Client: The site is mostly β-strand, with greasy side chains lying among polar and charged ones. How does a binder cover the former without leaving the latter buried and unpaired? The target is a GSKIP domain-containing protein from Mucorales.

Target sequence: MKFSTLSAELDAITREFDYGIVPGSATVFVRDEVNHLGRLDLTLLEGVMVIVEVTDQGYKVTSCSPLSHVDSALSTAQTVQAHLETPFESMESLLMTISPLFRERFQQELYSKLQSVQQTSSPPSAQTSHSPVLQHPSTILYSQNPHPNDPNNFDDLNHWIN

Starting 68-residue minibinder: MKKEEMIKMVKEYVKEELKKRGIYDYKMWIYQFEDNILIAKAYDIDKDKLYIFKLEVKNGKVRLLLLN

Structure prediction before any mutation:
């Protein structure tokens, strides 16, 4: 991971998750390296603005502001309010918990990345009949590719590491 | 009206609103939420407070819909 500072991590978050939030809405407004405190705001696709606080303890929502009165914004705001001040281990897990539309976009993004891996392999990868938000680690994860010195091996399963 | 023109109008509107509220040292970000709805975010560094303006641009005028 190349994010060695809080500021670099915050900037990466604003880019990494733009596919699943209102485009261009993520903004870092506090970068306190001394106290290891970051704050950013973003607008969920449901029309709810949240403030996320990033510390050594994780990622938590400290504010929830619905920007519209449609049912999805109100429902999502209720979900966000139920999780205020709850620390999450990652920005991804936070967004997966509070935003149904982010979950949908995440599944689309994951599928797109899996298609790219399949296209680099001579034999087709096994057809996965499920592409859940979570790839269960027991199936693939620790099958990390153990043979980096074989450039002629195009087996996609050996390169498919979650 | 083009997005860049709307952003300029909203920026000037928000600057005046912040001035009326005695806020002079801030950072501002603006993004388009809907075709004629912009969100302006102003962070008052001294007070550690983020102000959120939802603004409508219509007929060459800016109207404040929401301020949090």
């Amino acid at each position: 991971m190349k994010f060695s500072t809080l500021s670099a991590e915050l900037d990466a978050i604003t880019r990494e998750f733009d596919y699943g939030i209102v485009p261009g809405s993520a903004t870092v407004f506090v970068r306190d390296e001394v106290n290891h405190l970051g704050r950013l705001d973003l607008t969920l696709l449901e029309g709810v603005m949240v403030i996320v606080e990033v510390t050594d303890q994780g990622y938590k929502v400290t504010s929830c502001s619905p920007l519209s009165h449609v049912d999805s914004a109100l429902s999502t705001a209720q979900t966000v309010q139920a999780h205020l001040e709850t620390p999450f281990e990652s920005m991804e897990s936070l967004l997966m918990t509070i935003s149904p539309l982010f979950r949908e976009r995440f599944q689309q993004e994951l599928y797109s990345k899996l298609q790219s891996v399949q296209q680099t392999s001579s034999p087709p990868s096994a057809q996965t009949s499920h592409s859940p938000v979570l790839q269960h680690p027991s199936t693939i994860l620790y099958s990390q590719n153990p043979h980096p010195n074989d450039p002629n091996n195009f087996d996609d399963l050996n390169h498919w590491i979650n | 009206m083009k997005k860049e023109e709307m952003i300029k109008m909203v920026k000037e509107y928000v600057k005046e609103e912040l001035k009326k509220r005695g806020i002079y040292d801030y950072k501002m970000w603006i993004y388009q939420f809907e075709d004629n709805i912009l969100i302006a975010k102003a962070y008052d560094i001294d007070k550690d407070k983020l102000y959120i303006f939802k603004l409508e641009v219509k007929n060459g005028k800016v109207r404040l819909l929401l301020l949090n």

Consultant: Every structure and binding effect here is computed, not measured. Each round makes substitutions in the binder and compares the result with the reference, the best design so far.

Client: The first round puts proline in place of Lys54, which hydrogen-bonds to the backbone of target Leu67. True or false: this strengthens binding.

Consultant: False; predicted binding gets much weaker. Pro54 makes no steady contact and the pose shifts, with binder Tyr31 trading target Met49 for Gly24. Proline cannot donate a hydrogen bond and probably distorts its strand too.

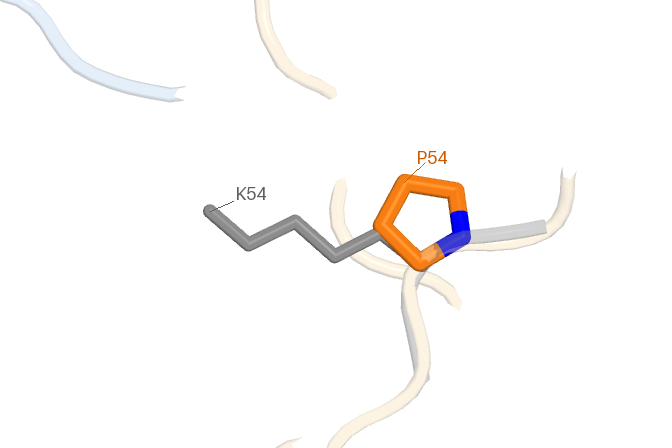
Proline in place of Lys54, with the old side chain gray, the new one orange and no target residue (otherwise blue) close enough to draw. Here and below, any dashes link polar atoms that lie close in one sampled model; the text goes by what most predictions agree on, which may be fewer bonds.

Client: Does serine in place of Lys27, which has no steady target contact, sacrifice binding strength?

Consultant: No, predicted strength is preserved. Ser27 makes no steady contact either, though binder Tyr31 picks up target Gly24. With no clear gain, the reference stays.

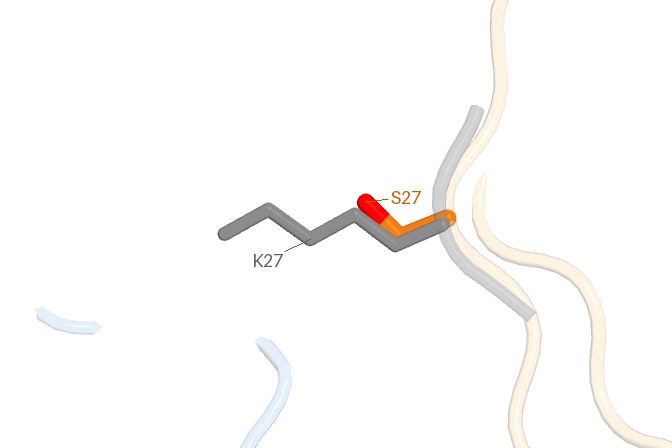
Serine in place of Lys27, with no target residue close enough to draw.

Client: Next come asparagine in place of Leu50, which packs against target Phe29, Asp41 and Ile51, and serine in place of Lys54. Is this a worse binder than the reference?

Consultant: Yes, it is predicted to bind far worse, and no reliable pose emerges. Asparagine is a polar stand-in at a largely greasy spot, and serine is probably too short to reach the target backbone. Either could be responsible.

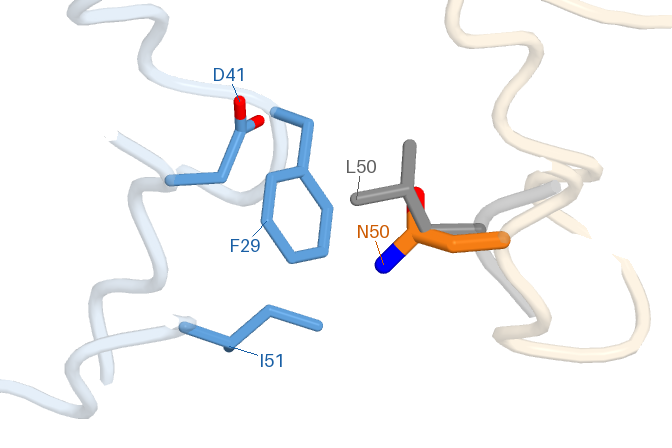
Asparagine in place of Leu50, overlaid on the earlier pose beside target Phe29, Asp41 and Ile51.

Client: Binder Ile39 rests on target Leu67, and binder Tyr43 on target Phe29 and Val30. True or false: tryptophan in place of Ile39, with phenylalanine in place of Tyr43, strengthens binding.

Consultant: False; computed binding drops sharply, with no dependable placement. Tryptophan may be too bulky, or the tyrosine hydroxyl may matter, but the pair cannot tell us which.

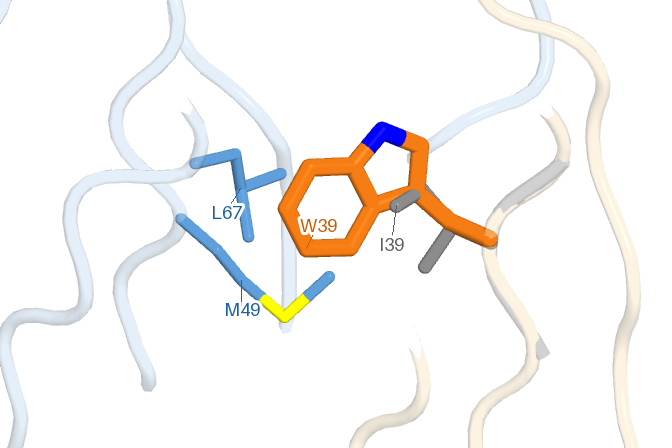
Tryptophan in place of Ile39, overlaid on the earlier pose beside target Met49 and Leu67.

Client: Does arginine in place of Lys54, the partner of the target's Leu67 backbone, sacrifice strength?

Consultant: Yes, a great deal of predicted strength. Arg54 keeps the hydrogen bond and even packs against Leu67, but binder Phe33 loses target Thr43. Perhaps the broader tip disturbs the nearby fit; charge and a hydrogen bond are apparently not enough.

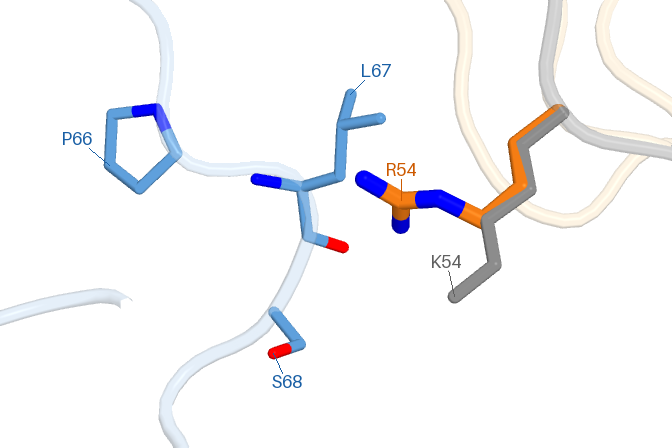
Arginine in place of Lys54, near target Pro66, Leu67 and Ser68.

Client: Binder Phe33 lies against target Thr43, Gly47 and Leu67, and binder Leu50 against target Phe29, Asp41 and Ile51. Is the binder worse with methionine in place of Phe33 and valine in place of Leu50?

Consultant: Yes, far worse in the prediction, and its position becomes uncertain. Both remain hydrophobic, so the lost ring, the shorter reach or both may be the trouble.

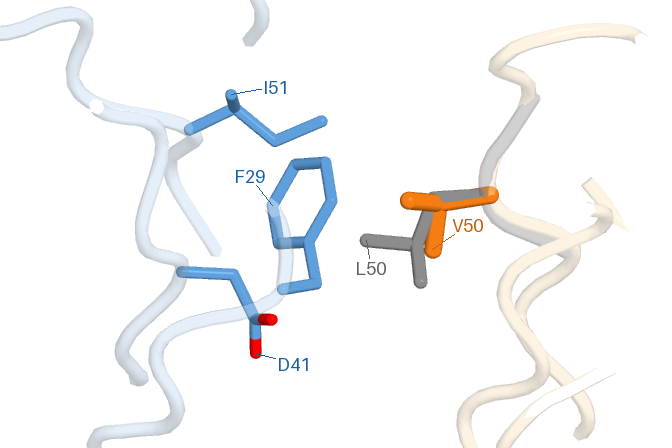
Valine in place of Leu50, overlaid on the earlier pose beside target Phe29, Asp41 and Ile51.

Client: True or false: alanine in place of Tyr43, which covers target Phe29 and Val30, strengthens binding.

Consultant: False; modelled binding is much weaker, without a trustworthy pose. This substitution comes alone, so Tyr43 itself matters, probably because a methyl group cannot cover that hydrophobic patch.

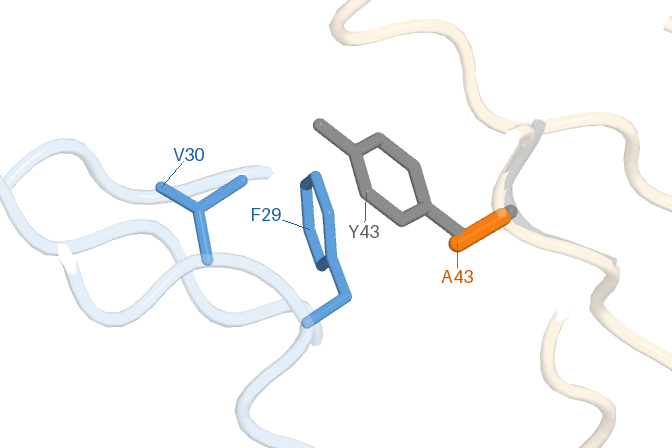
Alanine in place of Tyr43, overlaid on the earlier pose beside target Phe29 and Val30.

Client: Does valine in place of Ile39, which leans on target Leu67, sacrifice strength?

Consultant: No, predicted strength improves. Val39 only grazes Leu67, while binder Tyr31 gains target Gly24. The smaller side chain may let the surfaces settle together, although that Gly24 contact has appeared before without benefit. Val39 is carried forward in the new reference.

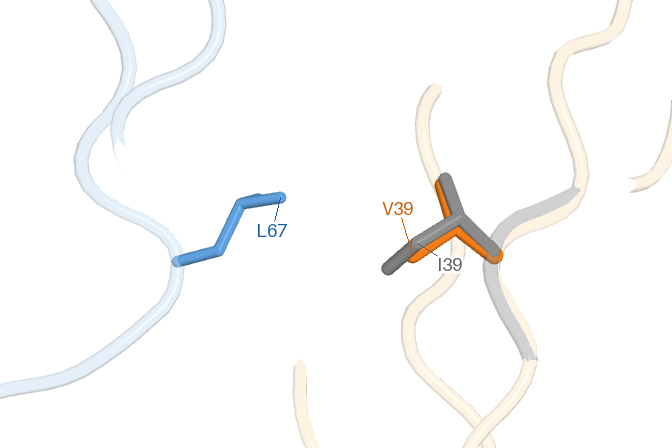
Valine in place of Ile39, beside target Leu67.

Client: Now take methionine in place of Ile30, which brushes Asn158 in the target's tail, and alanine in place of Leu66, which packs against target Leu67. Is this binder worse?

Consultant: Yes, it is expected to bind far worse. Met30 skims target Asn162, Ala66 has no steady contact, and the pose moves. Binder Trp29 gains a hydrogen bond to target Thr27, and binder Val39 packs against target Leu67. However, binder Lys41 loses its hydrogen bonds to target Ser25 and Thr27, and binder Leu50 leaves target Asp41. Those losses may explain the drop, whichever substitution causes them.

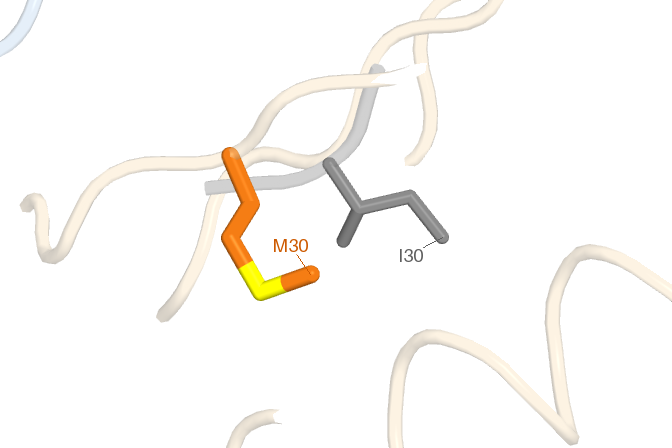
Methionine in place of Ile30, with no target residue close enough to draw.

Client: Binder Trp29 lies on target Thr27, Phe29 and Asn158. True or false: alanine in place of Trp29, with valine in place of Ile30, strengthens binding.

Consultant: False; predicted binding gets weaker. Ala29 meets target Trp160, Val30 grazes target His159, and binder Lys11 packs against that histidine. These tail contacts seem a poor exchange for a ring on the target's strand, though neither substitution is isolated.

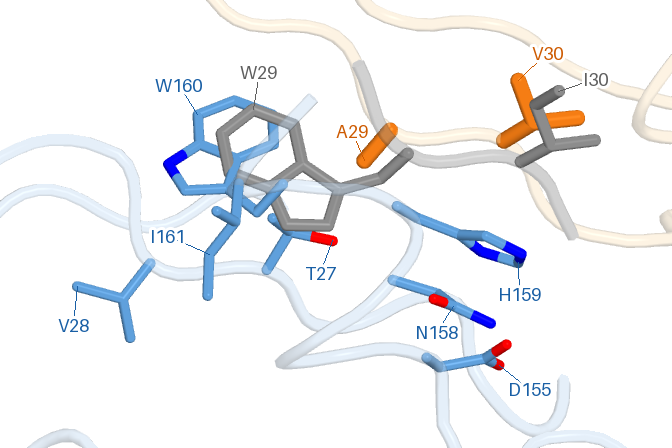
Alanine in place of Trp29 and valine in place of Ile30, with target Thr27, Val28 and tail residues including Asn158, His159 and Trp160.

Client: Binder Tyr31 packs against target Val22, Gly24, Ser25 and Thr43, and hydrogen-bonds to Thr43. Does methionine in place of Tyr31 sacrifice strength?

Consultant: Yes, the computed loss is large. Met31 touches target Ser25 and Phe154, the hydrogen bond is gone, and binder Phe33 loses target Val22 and Thr43. Tyrosine likely suits this partly polar spot by offering both a flat ring and a hydroxyl.

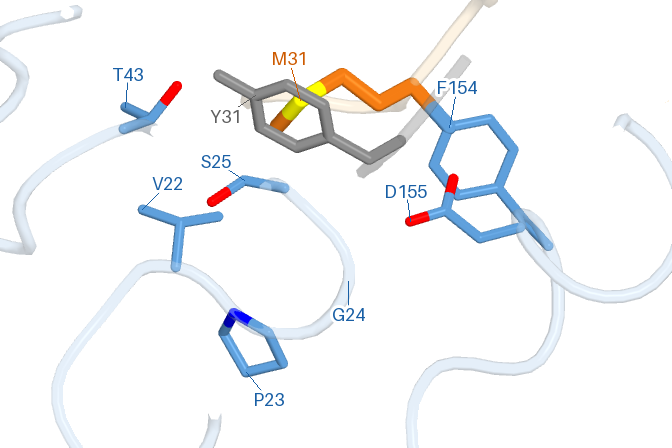
Methionine in place of Tyr31, with target residues including Val22, Gly24, Ser25, Thr43 and Phe154.

Client: What about arginine in place of Glu12, a helix residue without steady target contact, and serine in place of Trp29, the ring over target Thr27 and Phe29? Is that binder worse?

Consultant: Yes, it is predicted to bind worse. Arg12 has no steady contact either. Ser29 packs against and hydrogen-bonds to Thr27 but leaves Phe29 and Asn158, and the lost coverage is the likelier cause.

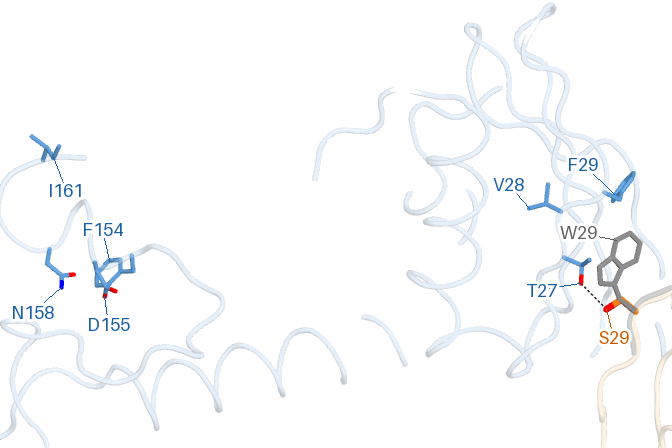
Serine in place of Trp29, with target residues including Thr27, Val28, Phe29 and Asn158.

Client: In the reference, binder Phe33 touches target Val22, Thr43, Gly47 and Leu67. True or false: leucine in place of Phe33 strengthens binding.

Consultant: False; modelled binding weakens. Leu33 keeps only Val22, and binder Leu50 loses target Ile51. An aromatic ring appears to span this patch better than an aliphatic chain.

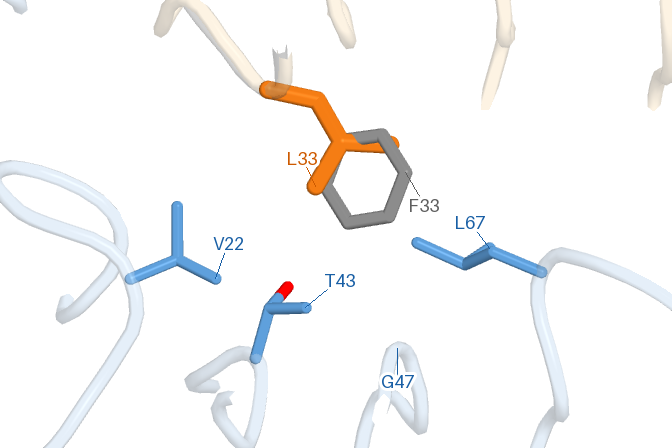
Leucine in place of Phe33, with target Val22, Thr43, Gly47 and Leu67.

Client: Binder Lys15, in the helix, has no steady target contact, whereas Trp29 covers target Thr27 and Phe29. Does leucine in place of Lys15, with serine in place of Trp29, sacrifice strength?

Consultant: Yes, predicted strength falls steeply. Leu15 finds no steady partner, and Ser29 holds only a hydrogen bond to Thr27. The missing ring is again a suspect, but Leu15 could contribute.

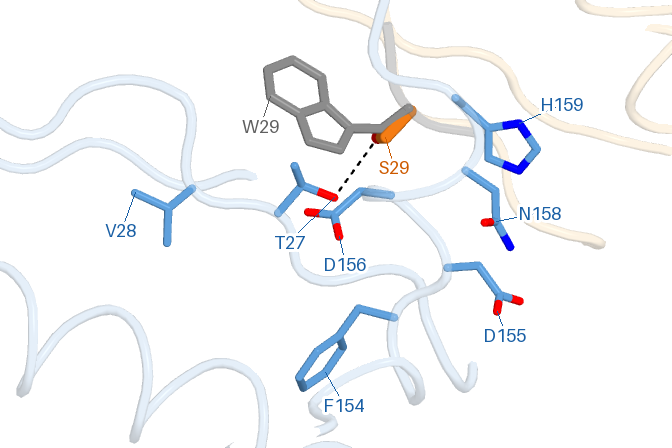
Serine in place of Trp29, with target Thr27, Val28 and tail residues including Phe154 and Asn158.

Client: Is the binder worse with serine in place of Trp29 and nothing else?

Consultant: Yes, far worse by prediction. Ser29 leaves target Thr27 and Phe29 and touches Trp160 in the tail. Replacing the tryptophan is enough to do harm, probably by uncovering the strand. The contacts do not explain why the loss is milder alongside Arg12.

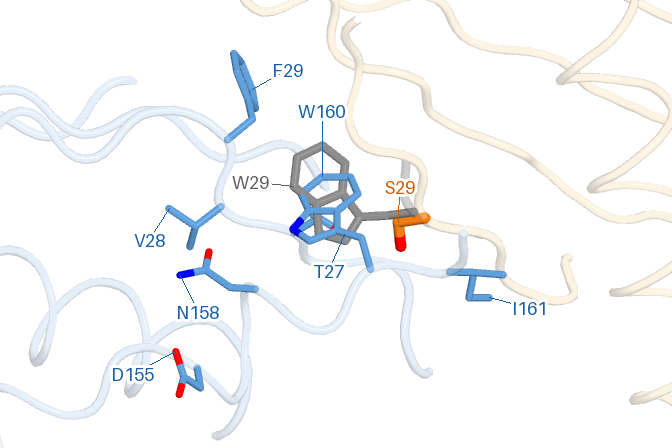
Serine in place of Trp29, with target residues including Thr27, Phe29 and Trp160.

Client: Binder Tyr43 covers target Phe29 and Val30, and binder Lys54 packs against target Leu67 and bonds to its backbone. True or false: phenylalanine in place of Tyr43, with asparagine in place of Lys54, strengthens binding.

Consultant: False; expected binding is much weaker, and no convincing pose is found. Asparagine may lack the necessary reach. Since Phe43 again comes with another substitution, the value of the hydroxyl remains open.

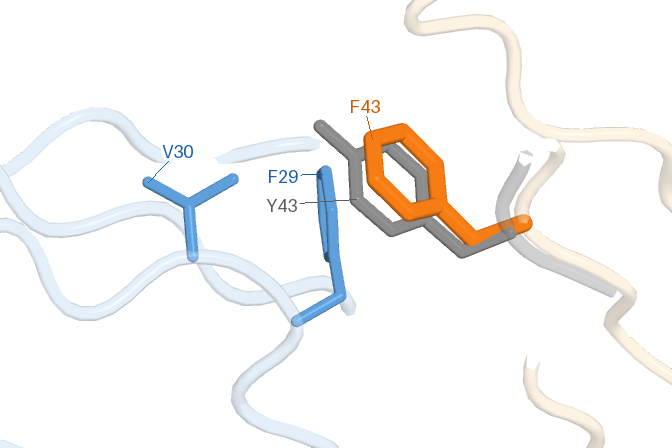
Phenylalanine in place of Tyr43, overlaid on the earlier pose beside target Phe29 and Val30.

Client: Binder Ile30 just brushes target Asn158, and the binder's own Leu67 has no steady target contact. Does valine in place of Ile30, with serine in place of Leu67, sacrifice strength?

Consultant: No, computed strength improves. Neither new residue touches the target steadily, and binder Leu66 loses target Leu67, so the contacts do not account for the gain. An effect on the binder's own fold is possible. Val30 and Ser67 join Val39 in the reference.

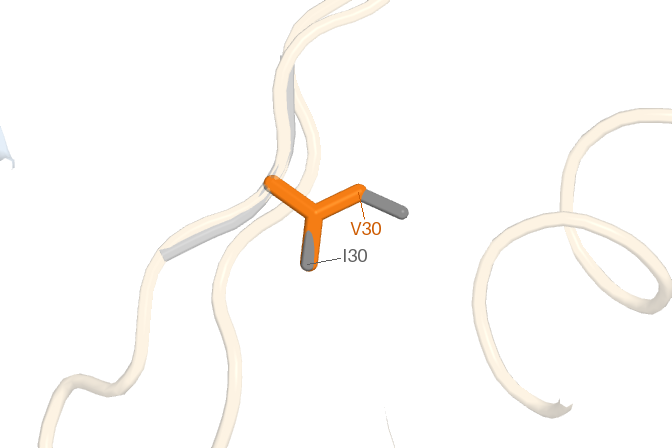
Valine in place of Ile30, with no target residue close enough to draw.

Client: Lys54 still bonds to the backbone of target Leu67. Against this reference, is the binder worse with arginine in place of Lys54?

Consultant: Yes, it is predicted to bind far worse. Arg54 again keeps the bond and packs against Leu67, but now binder Phe33 loses that leucine. In both backgrounds arginine costs Phe33 a contact, which suggests crowding.

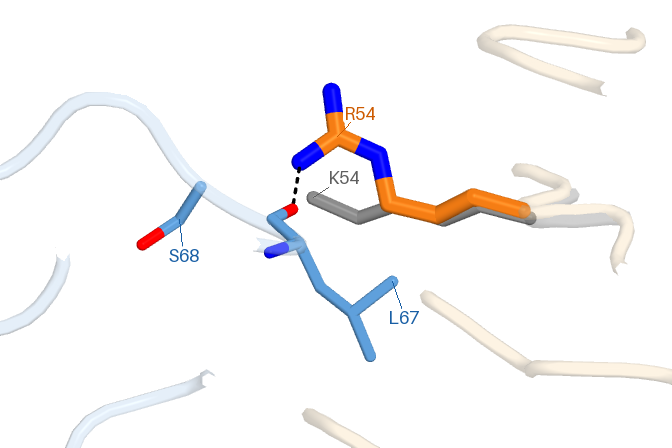
Arginine in place of Lys54, beside target Leu67 and Ser68.

Client: Neither Glu12 nor Ser67 of the binder touches the target steadily. True or false: aspartate in place of Glu12, with leucine in place of Ser67, strengthens binding.

Consultant: False; predicted binding gets weaker. Neither new residue makes steady contact, so the interface offers no explanation. Ser67 may have been helping, but aspartate also suits helices less well than glutamate, and the effects cannot be separated.

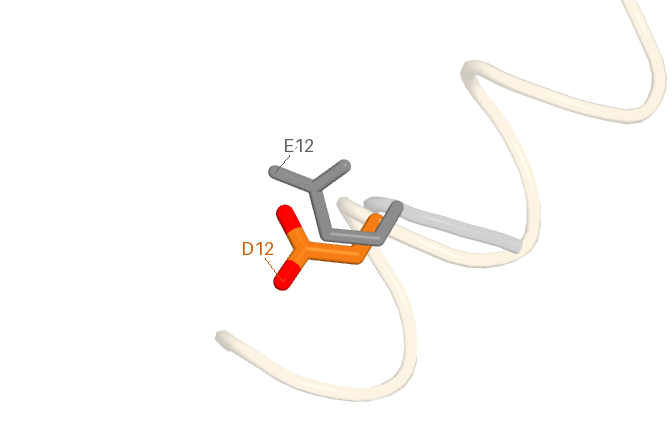
Aspartate in place of Glu12, with no target residue close enough to draw.

Client: Which design comes out best?

Consultant: The one with valine in place of Ile30, valine in place of Ile39 and serine in place of Leu67. It is predicted to bind far better than the start, with a confidently modelled interface.

Final sequence: MKKEEMIKMVKEYVKEELKKRGIYDYKMWVYQFEDNILVAKAYDIDKDKLYIFKLEVKNGKVRLLLSN

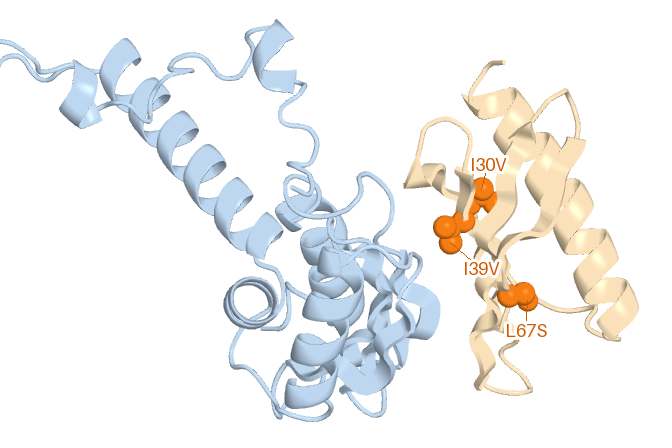
The whole final complex, with the target pale blue, the binder pale orange and the side chains that differ from the start as orange spheres.

Client: So what does this target want from a binder?

Consultant: The predictions favor a sheet bearing aromatic rings: Trp29 over target Thr27 and Phe29, Tyr31 against the target's Val22 to Ser25 loop with a hydrogen bond to Thr43, Phe33 across target Val22, Thr43, Gly47 and Leu67, and Tyr43 on target Phe29 and Val30. Binder Leu50 adds hydrophobic cover on target Phe29 and Ile51, though it is only varied in pairs.

For the polar groups, they favor lysine specifically at binder position 54, reaching the backbone of target Leu67. Binder Lys41 pairs with target Asp41 and hydrogen-bonds to Ser25 and Thr27, binder Asp48 pairs with target Arg39, and binder Ile52 covers target Met49; these positions are never varied, so their importance is inferred from contacts alone.

Beside this core, the predictions favor the smaller valine at binder position 39, and Val30 with Ser67 as a pair. They argue against trading the rings for small or aliphatic side chains, against proline or arginine at position 54, and against assuming that an extra contact means a better fit.